The target is a DUF1573 domain-containing protein from a Saprospiraceae bacterium. Its binding site combines short strands, the loops around them and a small helical segment, offering a mixture of hydrophobic side chains, polar groups and exposed backbone.

Target sequence: MKTTYCKYLIFFTVWGACQNKTELPVNEYNNLIYNPTTASGILDSVRIPILEVKERVLDFGMAHQGDTIRQEFVLYNRGKASLLISNVSSSCGCAKPEISKNQVESGDSTSLNIIFTTQDQIGTQEKTFTIYSNTNPAITKVQLIGNVLK

The starting design is a helical minibinder of 67 residues: SSEELQAQKKFFQMYVKMFEKGADLEEIKEQLQFLLYQLEEEFEDTEDVRELKREVRELIRKVEAAQ

All structures and outcomes described here are computational predictions, with no experimental check. Each variant carries one substitution in the binder and is compared with the template, the best design up to that point.

The substitution p.Lys10His, in helix 1, underperforms in silico. Lysine rests against the target's Ser86 and hydrogen bonds to its backbone. Histidine keeps the packing but loses the bond, and the pose shifts, perhaps because the shorter ring cannot reach as lysine does.

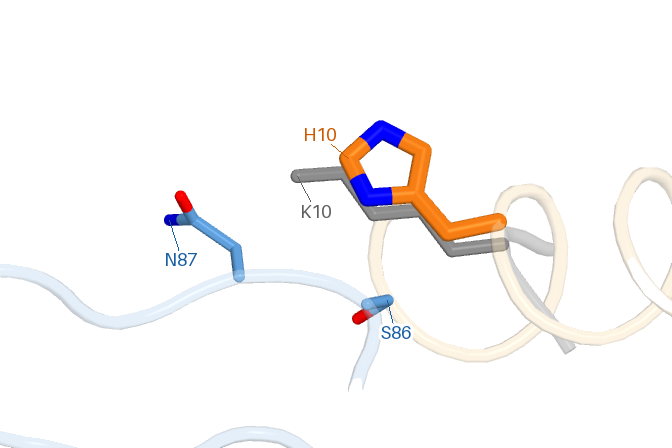
The p.Lys10His substitution beside Ser86 and Asn87, with the old side chain in gray, the new one in orange and target residues in blue. Throughout, dashed lines are the polar contacts of just the one model drawn; a bond that most other predictions lack is treated as absent in the text.

In helix 2, p.Glu27Gly is expected to be a much weaker binder. Glutamate lies against the target's Ala81 and hydrogen bonds to Ser82, including its backbone. With glycine, no reliable binding arrangement emerges. Removing the side chain probably costs an anchor and may also loosen the helix.

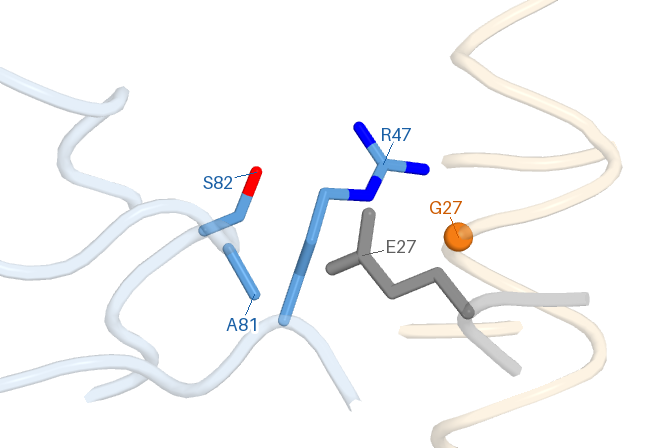
Position 27 in p.Glu27Gly, with the target's Arg47, Ala81 and Ser82.

The p.Met14Trp variant outperforms the template in silico and replaces it. Methionine contacts the target's Leu84, Ile85 and Asn102; tryptophan trades Ile85 for Ser86. As the pose shifts, binder Glu4 meets target Ile139 and binder Phe34 meets target Thr135 and Asn136, while binder Met18 leaves target Gln103. The broad ring may seat both helices better.

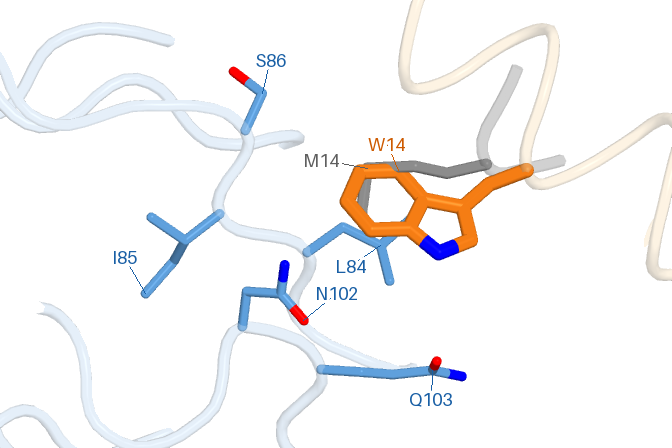
A close-up of p.Met14Trp among target residues Leu84, Ile85, Ser86, Asn102 and Gln103.

Weaker binding is predicted for p.Ala7Pro. Proline touches the target's Tyr132 just as alanine does, but the pose moves. Binder Glu4 loses target Ile139, although binder Asp24 and Glu27 gain contacts with target Arg47 and Ala81, respectively. Proline lacks a backbone NH and plausibly distorts helix 1.

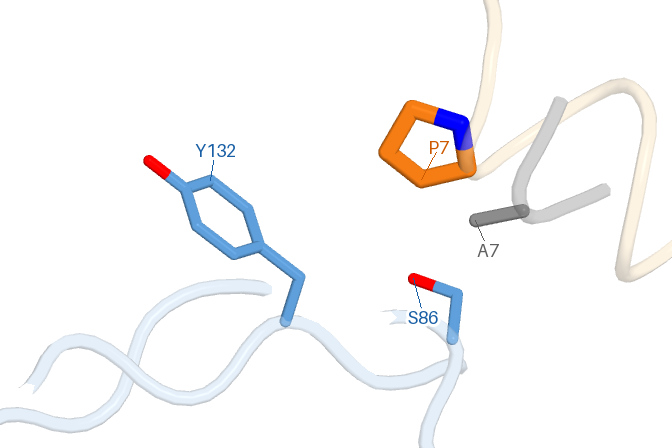
The p.Ala7Pro substitution near the target's Ser86 and Tyr132.

With p.Glu58Lys, the computed outcome is essentially unchanged, and the template stays. Neither residue makes lasting contact with the target from this position in helix 3, which probably explains why reversing the charge matters so little.

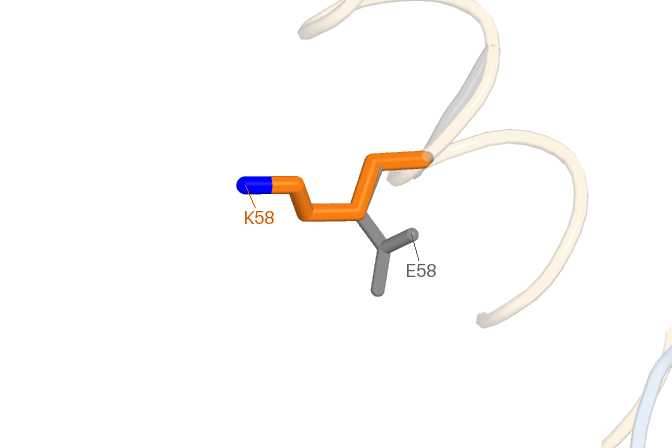
The p.Glu58Lys substitution, with the old binder laid onto the new pose and no target residue close enough to draw.

The p.Gln31Thr variant underperforms badly in silico. Glutamine reaches from helix 2 to hydrogen bond with the backbone of the target's Arg47, whereas threonine leaves the complex without a dependable pose. Its short, branched side chain probably cannot span the gap and is less suited to a helix.

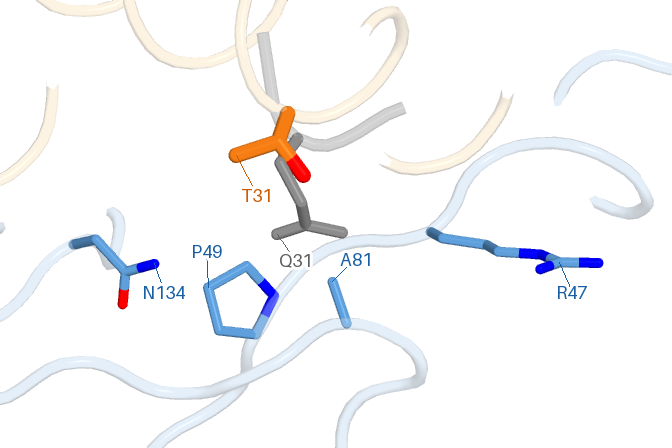
Position 31 in p.Gln31Thr, with target residues Arg47, Pro49, Ala81 and Asn134.

Next door, p.Glu30Asp is expected to be a much stronger binder and becomes the template. Aspartate preserves glutamate's packing on the target's Val46 and its salt bridge to Arg47, then adds a hydrogen bond to the Arg47 backbone. Binder Glu27 also settles against target Ala81. Shortening the side chain seems to place the same charge more precisely.

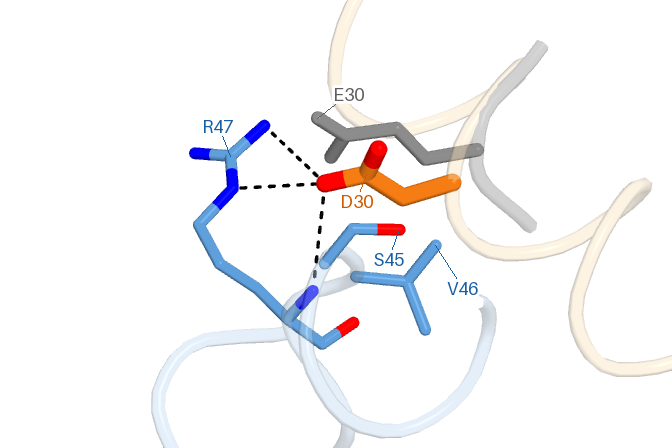
A close-up of p.Glu30Asp beside the target's Ser45, Val46 and Arg47.

Further along helix 2, p.Gln38Tyr markedly underperforms in silico. Glutamine's hydrogen bond to the backbone of target Thr135 gives way to ring packing on Asn136 and Ala138. Binder Asp24 gains a salt bridge to target Arg47, but binder Phe34 and Tyr37 both leave target Leu43, and Tyr37 also loses target Ile42. The bulky ring may lever this part of the helix away.

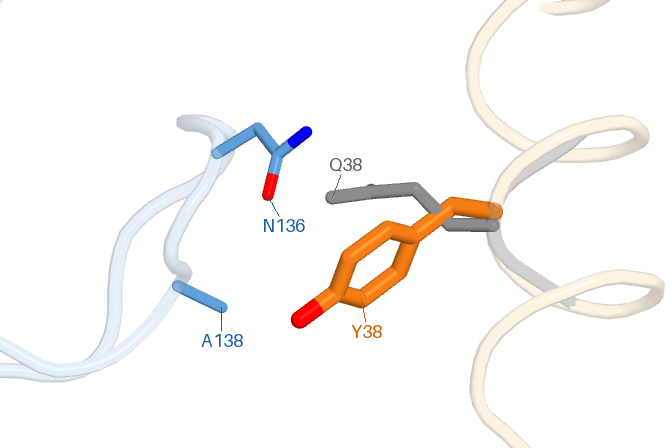
The p.Gln38Tyr substitution near target Asn136 and Ala138, with the old binder laid onto the new pose.

The reversion p.Trp14Met is predicted to bind far more weakly. In the current template, tryptophan lies against the target's Leu84, Asn102 and Gln103 and hydrogen bonds to Gln103. Methionine retains only Leu84 and Asn102. Binder Asp30 also loses target Val46 and the Arg47 backbone, and binder Phe34 loses target Thr135, again suggesting that tryptophan helps position helix 2.

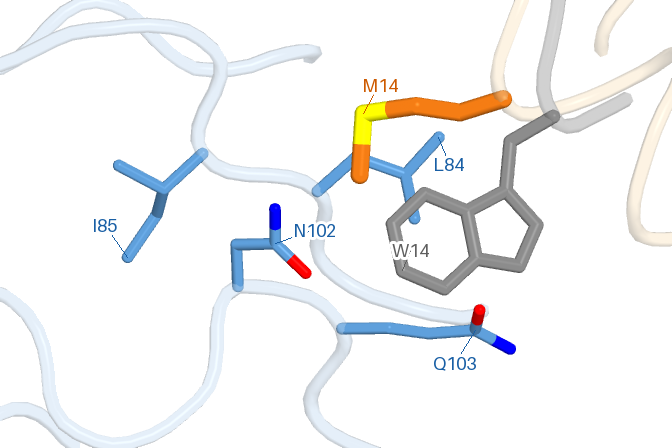
Position 14 in p.Trp14Met, with target residues Leu84, Ile85, Asn102 and Gln103.

For p.Ala7Glu, the in silico result is far below the template. Glutamate keeps alanine's contact with the target's Tyr132 and adds a hydrogen bond to Ser86. However, binder Glu3 stops packing on target Tyr132, and binder Tyr37 leaves target Ile42 and Leu43. A long, charged side chain may crowd this spot.

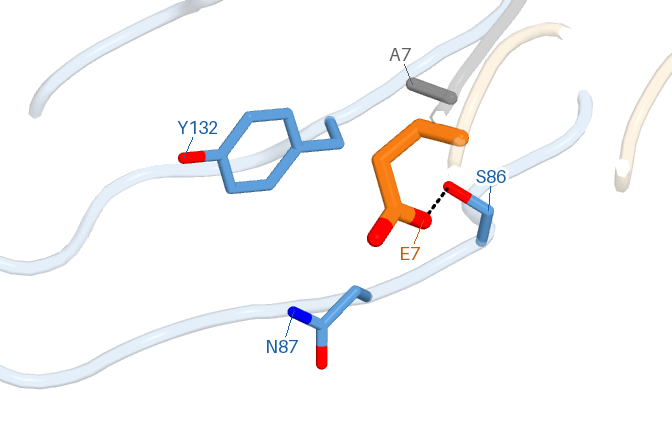
The p.Ala7Glu substitution beside the target's Ser86, Asn87 and Tyr132.

The p.Glu27Met variant is expected to be a weaker binder. Methionine keeps the contact with target Ala81 and also leans on Arg47, but gives up glutamate's hydrogen bonding to Ser82. Taken with the glycine result, this suggests that bulk does part of the job here and the polar tip supplies the rest.

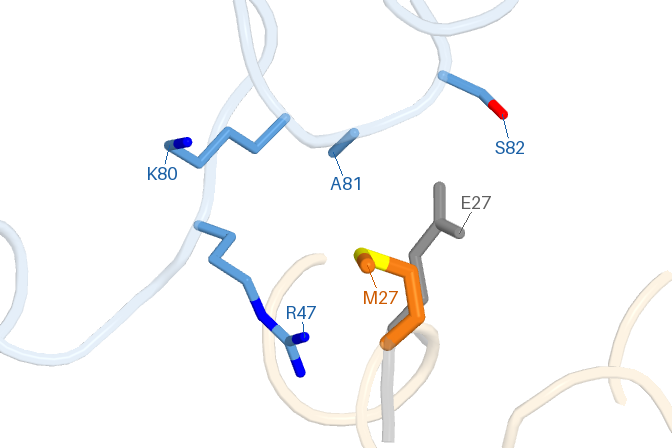
A close-up of p.Glu27Met with target residues Arg47, Lys80, Ala81 and Ser82.

In helix 1, p.Phe11Leu outperforms in silico and is carried forward. Phenylalanine touches the target's Leu84, Ser86, Ser133 and Asn134, while leucine touches only Ser86 and Asn134. Binder Glu3 and Gln31 gain hydrogen bonds to target Ser89 and Asn134, respectively. Binder Tyr15 loses its bond to target Asn134, and binder Glu27 and Tyr37 slip off target Ala81 and Ile42. With gains and losses mixed, a better fit for the smaller hydrophobic group is only a possible explanation.

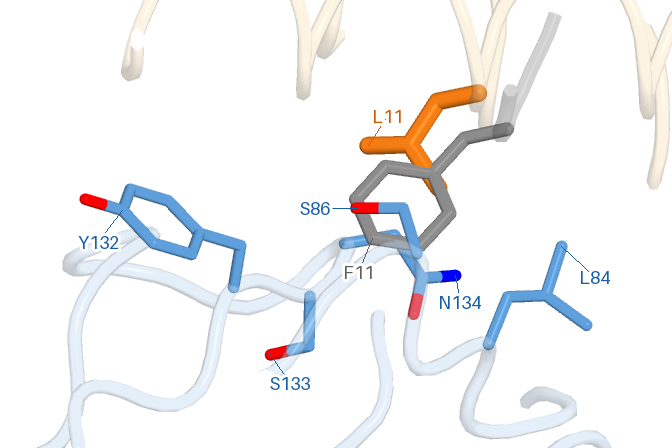
The p.Phe11Leu substitution among the target's Leu84, Ser86, Tyr132, Ser133 and Asn134.

Much weaker binding is expected from p.Met18Ile. Methionine only grazes the target's Leu84, and isoleucine makes no persistent contact, so the local change hardly explains the drop. Binder Asp30 loses its bond to the target's Arg47 backbone and binder Tyr37 leaves target Leu43, hinting that the branched residue disturbs how the helices sit.

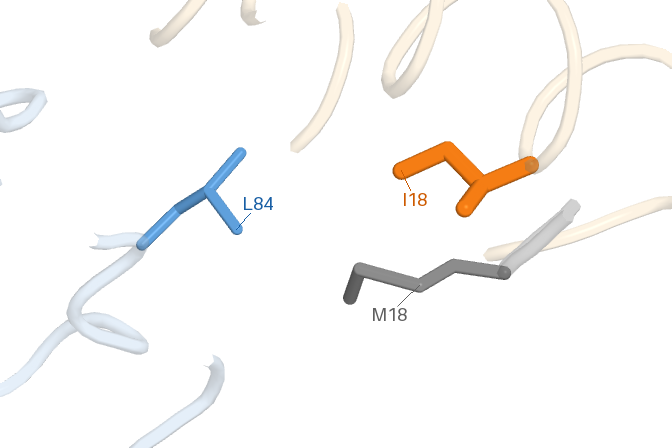
Position 18 in p.Met18Ile, with the target's Leu84.

The p.Leu11Asn variant substantially underperforms in silico. Asparagine stays against target Asn134 and hydrogen bonds to the Ser133 backbone, but loses leucine's contact with Ser86. The pose shifts: binder Tyr15 regains its bond to target Asn134, while binder Glu3 and Asp30 lose theirs to target Ser89 and the Arg47 backbone. Since phenylalanine is tolerated and leucine does better, this position appears to need hydrophobic character.

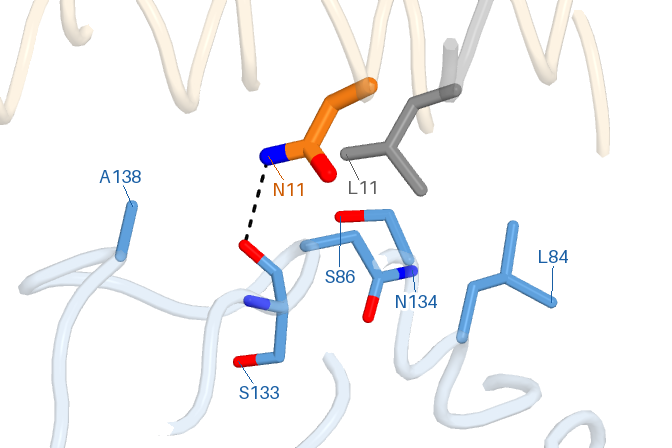
A close-up of p.Leu11Asn with target residues Leu84, Ser86, Ser133, Asn134 and Ala138.

Near the start of helix 1, p.Glu4Tyr is expected to be a stronger binder and takes over as the template. Glutamate touches only the target's Ile139, whereas tyrosine covers Tyr132 and Ala138 as well. An aromatic ring likely suits this largely nonpolar patch better than a charged group.

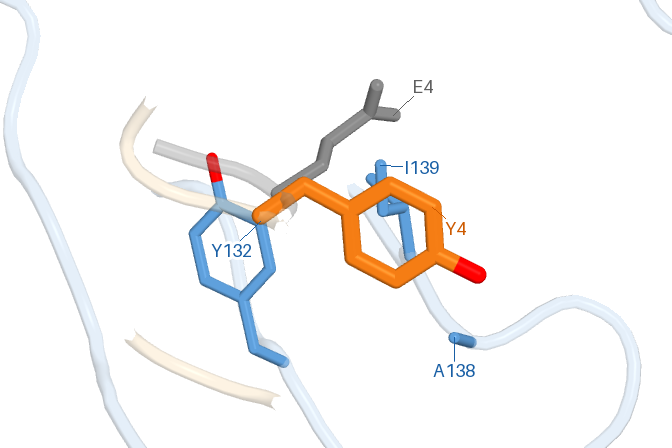
The p.Glu4Tyr substitution beside the target's Tyr132, Ala138 and Ile139.

The p.Ala7Ser variant performs on a par with the template in silico and is not adopted. Alanine now hydrogen bonds to target Ser86 through its own backbone and rests on Tyr132. Serine also bonds to Ser86 and rests on Tyr132. Alongside proline and glutamate, this suggests a need for a small residue with an ordinary backbone.

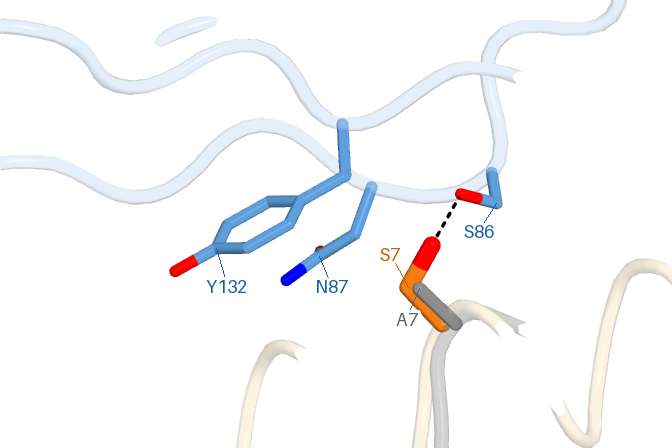
Position 7 in p.Ala7Ser, with target residues Ser86, Asn87 and Tyr132.

In helix 2, p.Phe34Arg is predicted to be a far weaker binder. Phenylalanine nestles among the target's Leu43, Ile48, Thr135 and Asn136; arginine abandons them for target Tyr29. Binder Asp30 also loses its hold on target Val46 and Arg47, including the salt bridge. A positive charge probably fits poorly in this partly hydrophobic pocket and may disturb the nearby ion pair.

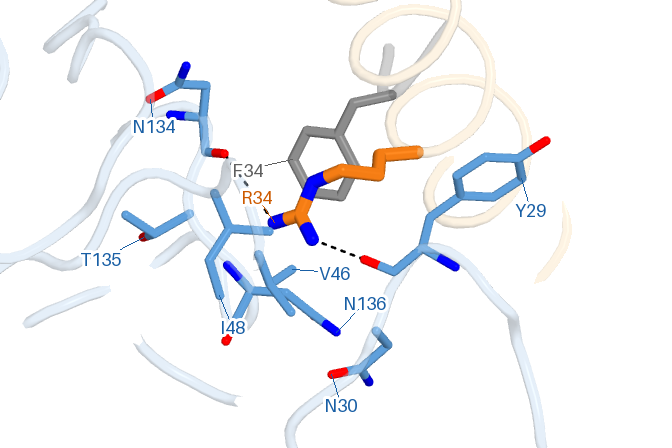
The p.Phe34Arg substitution among the target's Tyr29, Asn30, Val46, Ile48, Asn134, Thr135 and Asn136.

The best design overall combines p.Glu4Tyr, p.Phe11Leu, p.Met14Trp and p.Glu30Asp. It far outperforms the starting design in silico, and its interface is predicted with confidence.

Final sequence: SSEYLQAQKKLFQWYVKMFEKGADLEEIKDQLQFLLYQLEEEFEDTEDVRELKREVRELIRKVEAAQ

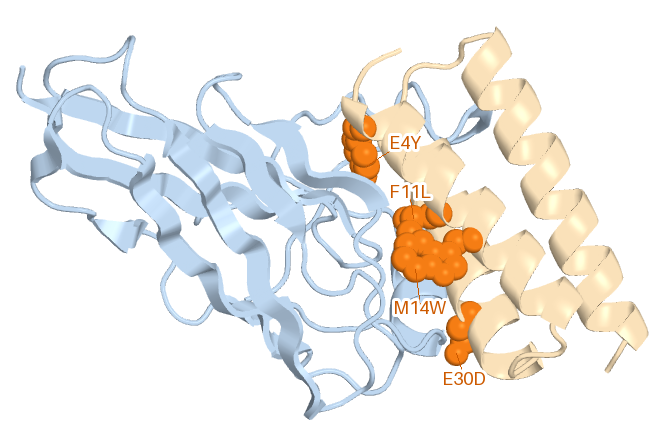
The final complex, with the target in pale blue, the binder in pale orange and side chains that differ from the start as orange spheres.

Against this target, the predictions favor hydrophobic packing from two helices, supported by well-placed hydrogen bonds. On binder helix 1, they favor tyrosine at position 4 over the target's Tyr132 and Ile139, alanine or serine at 7, leucine at 11, and tryptophan at 14 against the target's Leu84 and Gln103. Lysine at 10 and methionine at 18 fare better than the replacements tried.

On helix 2, the predictions favor glutamate at 27 for target Ser82, aspartate at 30 for target Arg47, and phenylalanine at 34 for the pocket at target Leu43 and Ile48. Glutamines at 31 and 38 reach the target's backbone at Arg47 and Thr135. The predictions disfavor proline or a long charged residue at 7, a polar amide at 11, a positive charge at 34, and replacements that sacrifice the hydrogen bonding at 27, 31 or 38, even when they add new packing.